# Minibinder variants against bS18-alanine N-acetyltransferase

The starting design is a 71-residue minibinder that sits with two helices against a stretch of mostly strand residues on a bacterial [ribosomal protein bS18]-alanine N-acetyltransferase. Every structure and binding verdict here comes from computation, not from experiment.

Target sequence: MAIEDLDEVMEIERLSFVSPWTGRLFEETLGSSVSTSVVMEKGGSVVGYVILYAVKPEAHILNIAVHPKHRGKGYGAGLINYVLNHFKLQKVTEFFLEVREGNIGAIRLYRRYGFEKIGKRKKYYTETNEDAVVMRLSLPG

Starting design: SHIRMSSGGSLEVLKTALRVALSKFAAFMPLEEAFQRALRFLENAIEQFPQFAPFRDELVEVIREEKRRLQ

Structure prediction before any mutation:
């Protein structure tokens, strides 16, 4: 992810979340060595992104989205697969994420990559009063 | 290109990571245990990114505030 991607990233962010990250927060993420920001492009356009923190031996996925027009085409799986393979080589053995309990498609995707539900945060998404499902992937060391 | 981290920018990103980490830990362990686990995550972060060491007390307070919010 680079500065010139941010207009497209912000468009996806606004379409994907009721409480989107600010452009300033995305810019700060690009300037941080503790964070990793990845975009996926198709035909010269940004179709999705993922932001995570890696503090070995764990990583926390903070933000992931695919443009609504590009959902159901495997781009989310591509982003997850890239991140898991990259950080496995970096000695990361645990990955954590949170997902809306009603996002059945995303939960199913994460389960295919070996994520398991380990807990729940009640009414975490205040705009919809929806619980967050907490999922963890543990990799053999 | 290398974008150098400002003291406000990358610190805010780590504050977000700490809040999210505590919330995730609290989903599968008692809140006091999750707090200690989040403190360990912070120590690992400072060890791997020493530029955050001057902000340790501020970062511990972020975890404490989030703990109070989760109670």
């Amino acid at each position: 992810m680079a500065i010139e991607d941010l207009d497209e990233v912000m468009e996806i962010e606004r379409l994907s979340f009721v409480s989107p990250w600010t452009g300033r927060l995305f810019e700060e993420t690009l300037g941080s060595s503790v964070s990793t920001s990845v975009v996926m492009e198709k035909g010269g356009s940004v179709v999705g992104y993922v932001i995570l923190y890696a503090v070995k031996p764990e990583a926390h996925i903070l933000n992931i989205a695919v443009h609504p027009k590009h959902r159901g085409k495997g781009y989310g799986a591509g982003l997850i697969n890239y991140v898991l393979n990259h950080f496995k080589l970096q000695k990361v053995t645990e990955f954590f994420l949170e997902v809306r309990e009603g996002n059945i498609g995303a939960i199913r995707l994460y389960r295919r990559y070996g994520f398991e539900k380990i807990g729940k945060r009640k009414k975490y998404y205040t705009e919809t009063n929806e619980d967050a499902v907490v999922m963890r992937l543990s990799l053999p060391g | 290109s290398h974008i150098r981290m400002s003291s406000g920018g990358s610190l805010e990103v780590l504050k977000t990571a700490l809040r999210v980490a505590l919330s995730k830990f609290a989903a599968f362990m008692p809140l006091e245990e999750a707090f200690q686990r989040a403190l360990r995550f912070l120590e690992n972060a400072i060890e791997q990114f020493p530029q955050f060491a001057p902000f340790r007390d501020e970062l511990v307070e972020v975890i404490r505030e989030e703990k109070r919010r989760l109670q």

Binder helix 1 runs from target Tyr53 past Leu62 to Phe96, Glu98 and Ile118. Helix 2 lies against target Val55, Lys56, Glu58 and His60, and the loop after it reaches target Ser33 and Val34. Each variant is made from, and compared with, the best design so far, called the incumbent.

1. T16D changes a helix 1 threonine that only grazes target Tyr53. The variant comes out far ahead in the prediction and becomes the incumbent. Asp16 hydrogen-bonds to Tyr53, and binder Arg37 gains a salt bridge with target Glu94. A carboxylate is a good acceptor for a tyrosine hydroxyl, which probably accounts for part of the gain.

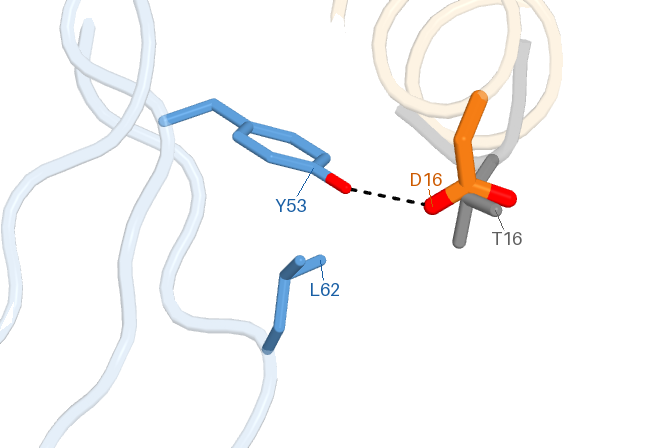
T16D beside target Tyr53 and Leu62, with the old side chain gray, the new one orange and target residues blue. Throughout, dashed lines are the polar contacts of just the one model drawn; some don't hold up in repeat predictions, and the text doesn't count them.

2. S23W replaces a helix 1 serine that hydrogen-bonds to target Arg121. The prediction is about level, so Ser23 stays. Tryptophan lies against target Glu98, Arg121, Tyr124 and Ala132, while binder Lys24 gains a hydrogen bond to the backbone of target Ile61. The added contact may only offset the loss of serine's bond.

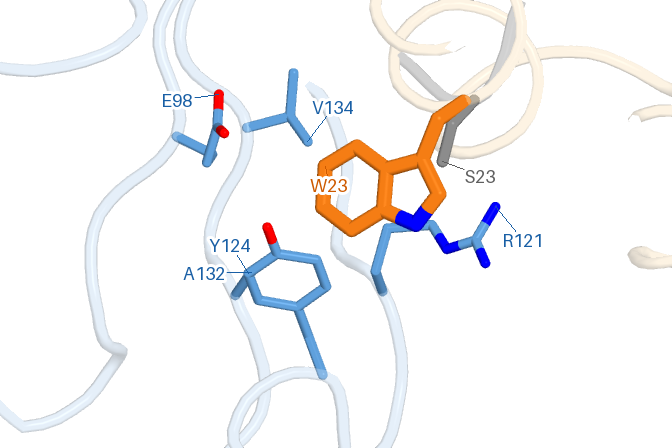
S23W with target Glu98, Arg121, Tyr124 and Ala132.

3. F41Y adds a hydroxyl to the helix 2 ring that rests on target Val55, Glu58 and His60. It comes out roughly even in the prediction and is not kept. Tyrosine touches the same residues, suggesting that the ring does the work and the hydroxyl adds little.

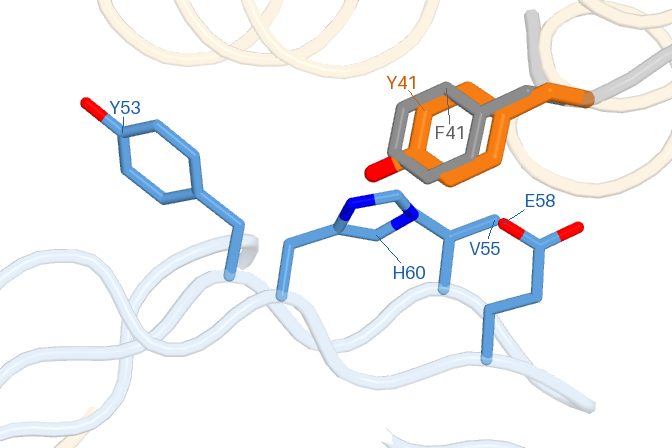
F41Y with target Val55, Glu58 and His60.

4. F28I alters the helix 1 phenylalanine that meets target Phe96 and Ile118. The prediction puts this variant behind the incumbent. Isoleucine keeps Ile118 but loses Phe96, and the salt bridge from binder Arg37 to target Glu94 also goes. The shorter, branched side chain seems unable to span this hydrophobic patch.

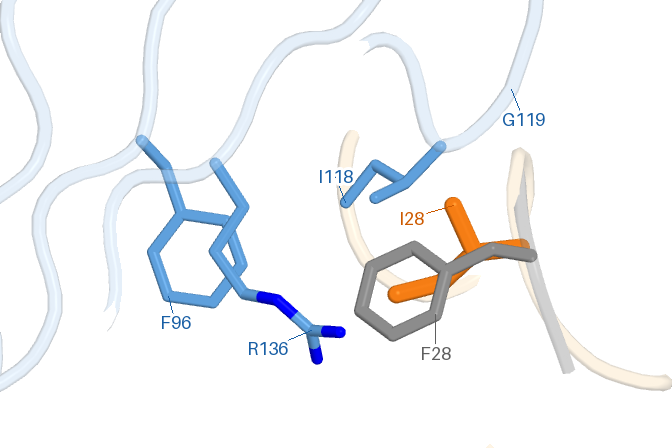
F28I with target Phe96 and Ile118.

5. K24R exchanges a helix 1 lysine that lies along target His60, Leu97 and Glu98. It comes out ahead in the prediction by a wide margin and is carried forward. Arg24 forms a salt bridge with target Glu98, hydrogen-bonds to the backbone of Ile61 and Phe96, and reaches Val134, although binder Ser23 loses its bond to target Arg121. Lysine may have held a poorly satisfied charge in this pocket, whereas arginine's broad guanidinium group finds partners.

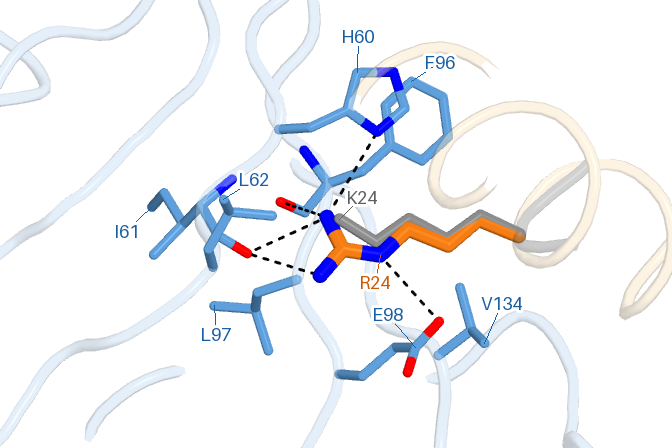
K24R with target His60, Ile61, Phe96, Glu98 and Val134.

6. V20F enlarges the helix 1 valine that touches target Leu62. Here the variant falls behind in the prediction. The ring reaches target Tyr53 and His60 as well, but binder Asp16 loses its hold on Tyr53, and binder Arg24 leaves His60 and lies near the like charge of target Arg121. The extra bulk appears to displace useful neighbors.

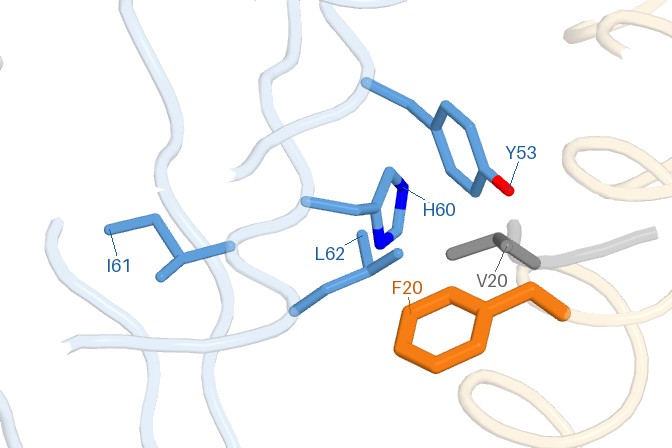
V20F with target Tyr53, His60 and Leu62.

7. Q48M replaces a helix 2 glutamine that contacts target Val55 and Lys56 and hydrogen-bonds to the Lys56 backbone. In the prediction it comes out behind. Methionine keeps the packing but lacks the amide for that bond, a likely cause of the drop. A backbone bond between binder Gly8 and target Ser35 is lost too.

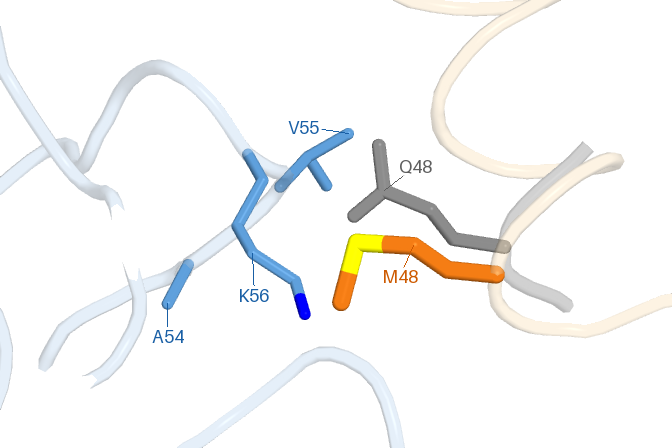
Q48M with target Val55 and Lys56.

8. M5A trims a methionine on binder strand 1 that nestles among target Thr36, Val38, Tyr82 and His86. Little changes in the predicted ranking, and Met5 stays. Alanine touches only target Ala2 and Val38, while small contacts come and go elsewhere. The contacts do not explain why losing so much side chain costs so little.

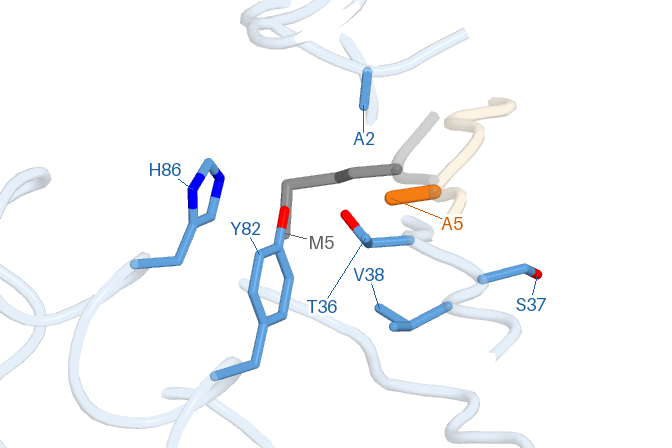
M5A with target Thr36, Val38, Tyr82 and His86.

9. F28I is tried again, now alongside Arg24, with the original ring still spanning target Phe96 and Ile118. Once more it comes out behind in the prediction. Its Phe96 contact disappears as before, and binder Ala27 slips away from target Gly119 and Val134. The repeat supports the idea that the ring's reach to Phe96 matters.

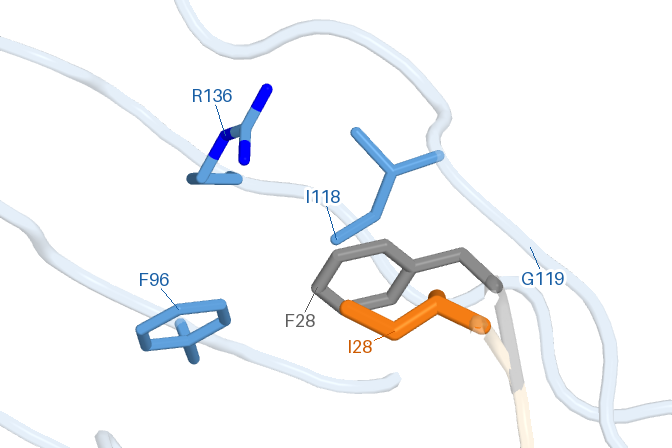
F28I with target Phe96, Ile118 and Gly119.

10. S10D changes a binder loop serine that brushes target Ser32 and Ser33. Variant and incumbent finish about level in the prediction, so serine remains. Aspartate hydrogen-bonds to both target serines, but binder Gly8 loses its backbone bond to target Ser35 and binder Met5 leaves target Tyr82. The gains and losses may cancel.

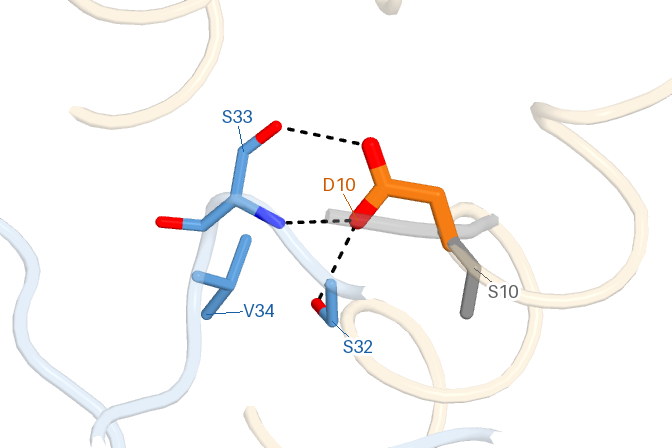
S10D with target Ser32 and Ser33.

11. S6W replaces a strand 1 serine that hydrogen-bonds to the backbone of target Met1 and pairs, main chain to main chain, with target Ser37. The predicted result is a near tie, and the incumbent stands. Tryptophan rests on target Met1, Ala2 and Val39 and preserves the Ser37 pairing, which may matter more than the side chain.

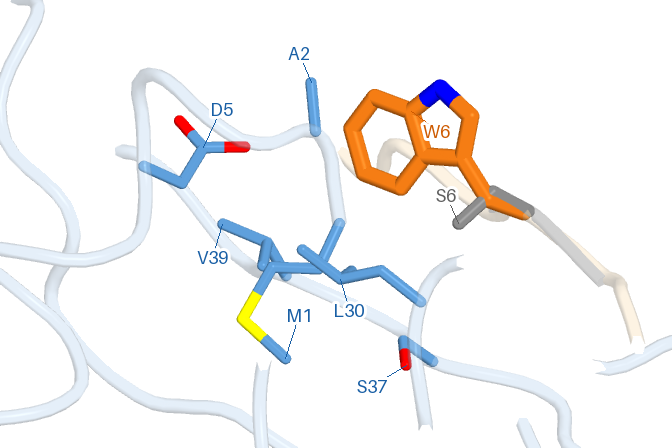
S6W with target Met1, Ala2, Ser37 and Val39.

12. R24V removes the helix 1 arginine that bridges to target Glu98 and bonds to the backbone of Ile61 and Phe96. It comes out about even in the prediction, and Arg24 is retained. Valine makes none of those bonds but fits against target His60, Phe96 and Glu98, and binder Ser23 regains its bond to target Arg121. Arginine's polar contacts therefore look dispensable. Its earlier advantage may lie in relieving lysine's unpaired charge, which an uncharged residue also does.

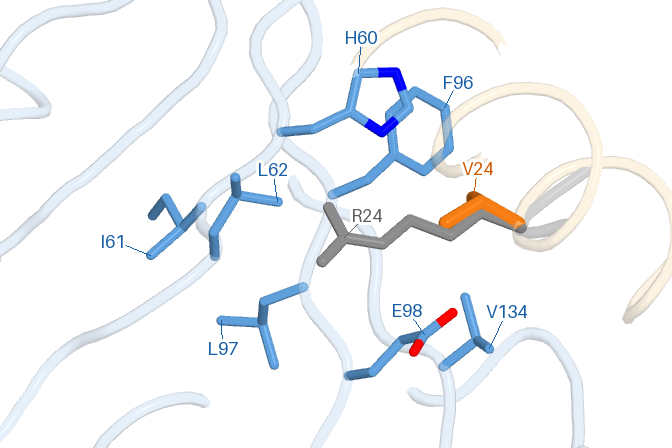
R24V with target His60, Ile61, Phe96 and Glu98.

13. V13G strips the side chain from a helix 1 position that touches target Glu28 and Tyr53. The variant lands behind in the prediction. Glycine makes only glancing contact with target Ser32, Val34 and Tyr53, and binder Gly8 loses its pairing with target Ser35. Lost packing is a plausible cause, perhaps compounded by glycine's weak tendency to form helices.

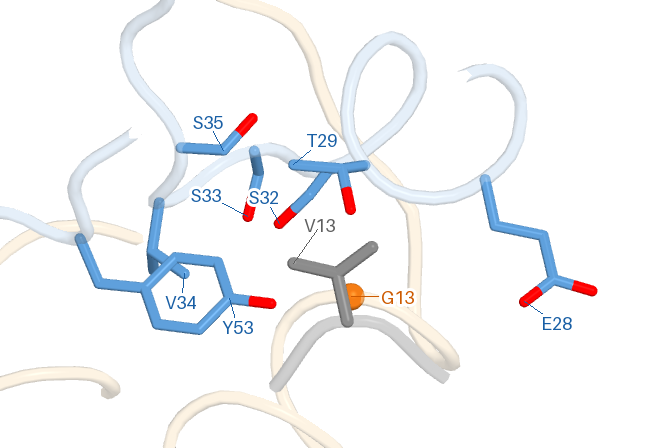
V13G with target Glu28, Val34 and Tyr53.

14. H2R changes a strand 1 histidine whose backbone pairs with that of target Glu41. The prediction scarcely separates it from the incumbent, which stays. Arginine keeps the pairing and forms no salt bridge with the glutamate, so this position seems to contribute through its main chain.

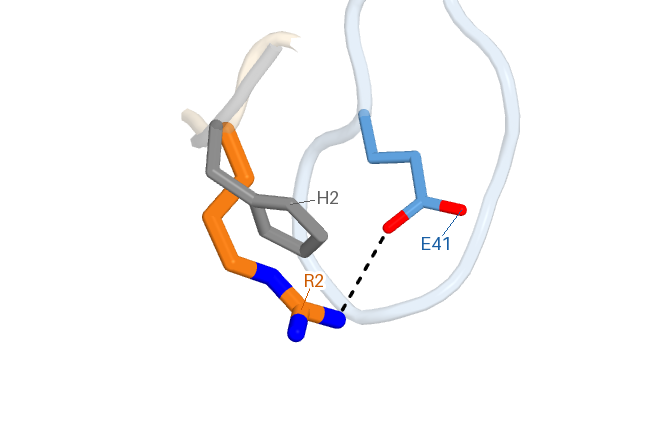
H2R with target Glu41.

15. G8Y puts a ring on the strand 1 glycine that makes backbone bonds with target Ser33, Val34 and Ser35. It comes out neither ahead nor behind in the prediction and is set aside. Tyrosine keeps those bonds, adds others to target Met1 and Ser32, and lies over Leu30, Gly31 and Ser32. Why this brings no benefit is unclear from the contacts.

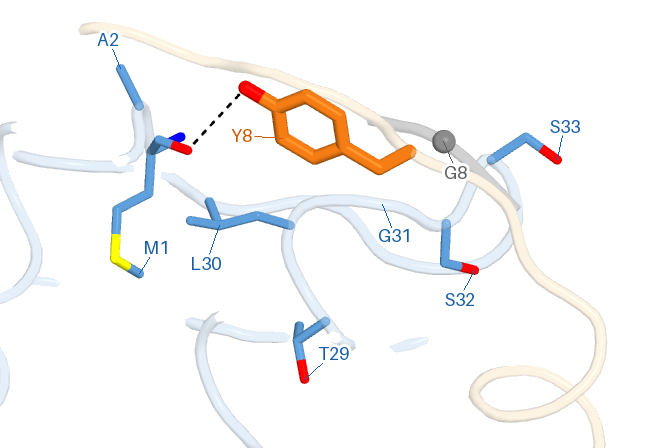
G8Y with target Met1, Leu30, Gly31 and Ser32.

16. F25Y adds a hydroxyl to the helix 1 phenylalanine lying against target Glu58, His60 and Phe96. The variant comes out ahead in the prediction and takes over as incumbent. Tyr25 hydrogen-bonds to Glu58, though it no longer rests on His60 or Phe96. Giving the neighboring carboxylate a donor probably outweighs the lost packing.

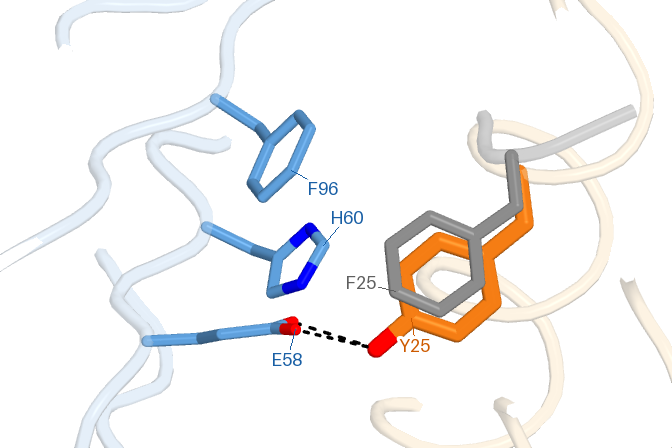
F25Y with target Glu58, His60 and Phe96.

17. S6P replaces the strand 1 serine, which now touches target Met1 and bonds to target Ser37 through both backbone and side chain. The prediction places it behind. Proline makes no lasting target contact, the pose shifts, and the binder's first residues lose their contacts with target Met40 and Glu41. Unlike serine or tryptophan, proline has no backbone NH, so it probably disrupts the strand pairing.

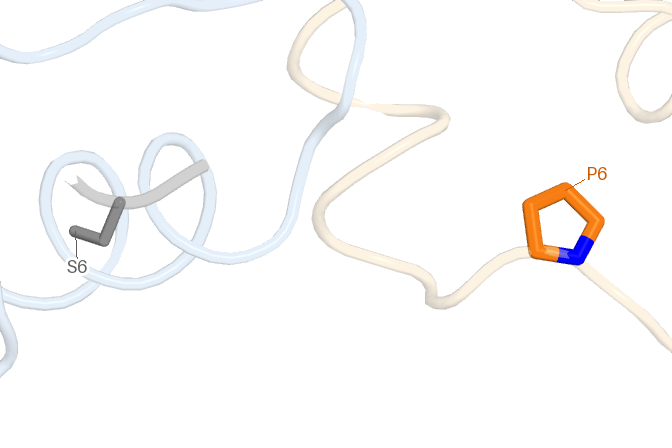
S6P with the old binder laid onto the new pose and no target residue close enough to draw.

18. Q51H changes a binder loop glutamine that has no consistent contact with the target. The predicted ranking is essentially unchanged, and Gln51 stays. Histidine only skims target Ser33, so the position is probably too peripheral to matter much.

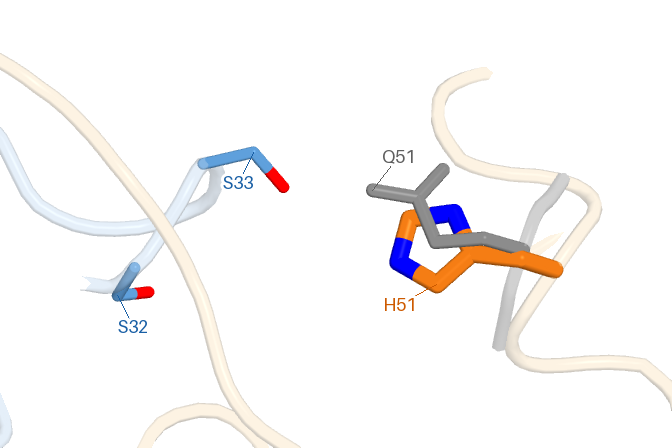
Q51H with target Ser32 and Ser33.

19. F49R swaps the binder loop phenylalanine that covers target Ser33 and Val34. This mutation comes out behind in the prediction. Arginine still touches both and adds a hydrogen bond to the Ser33 backbone. A flexible, charged side chain is presumably a poorer partner for the nonpolar Val34 than an aromatic ring.

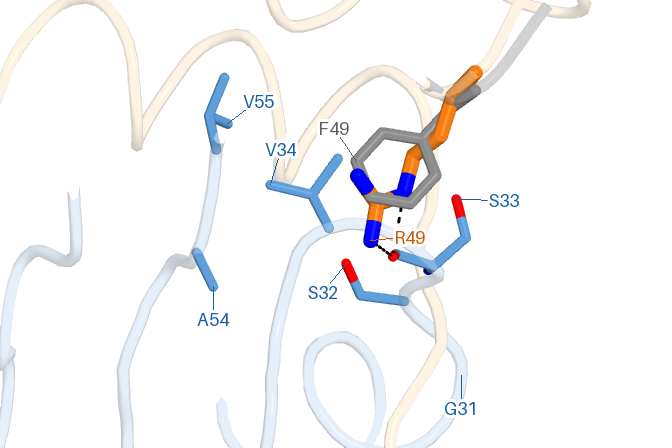
F49R with target Ser33, Val34 and Val55.

The best design overall is variant 16, which carries T16D, K24R and F25Y. It comes out far ahead of the start in the prediction, and its interface is modelled with confidence.

Final design: SHIRMSSGGSLEVLKDALRVALSRYAAFMPLEEAFQRALRFLENAIEQFPQFAPFRDELVEVIREEKRRLQ

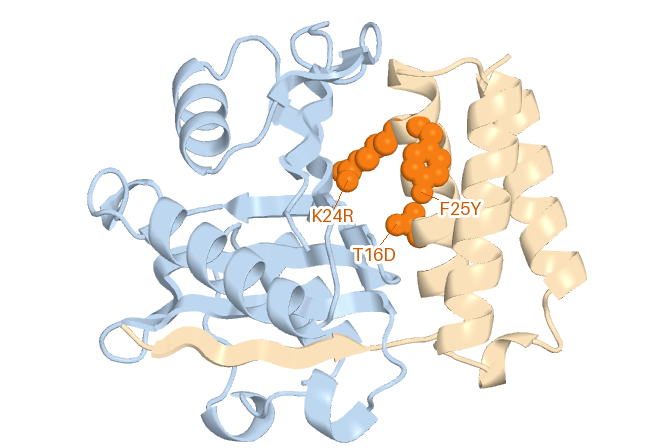
The final complex, with the target pale blue, the binder pale orange and side chains that differ from the start as orange spheres.

## What the predictions favor

Along binder helix 1, the predictions favor polar groups with a definite partner: aspartate at 16 for target Tyr53, and tyrosine at 25 for target Glu58. At binder position 24, arginine engages target Glu98 and nearby backbone and does far better than lysine, though valine does about as well as arginine. On helix 2, glutamine at 48 supplies an amide for the backbone of target Lys56.

The favored nonpolar residues match the space available. Binder position 13 benefits from a side chain such as valine against target Tyr53, and position 20 from a compact one against target Leu62. Phenylalanine is preferred at binder position 28, across target Phe96 and Ile118, and at 49, over target Val34. Either phenylalanine or tyrosine serves at 41.

Binder strand 1 pairs with the target backbone from Ser35 to Glu41 and tolerates very different side chains at positions 2, 5, 6 and 8. The predictions argue against proline at 6, glycine at 13, a bulky ring at 20, isoleucine at 28, loss of the amide at 48 and arginine at 49. Extra contact alone, as with tryptophan at 23 or tyrosine at 8, brings no predicted gain.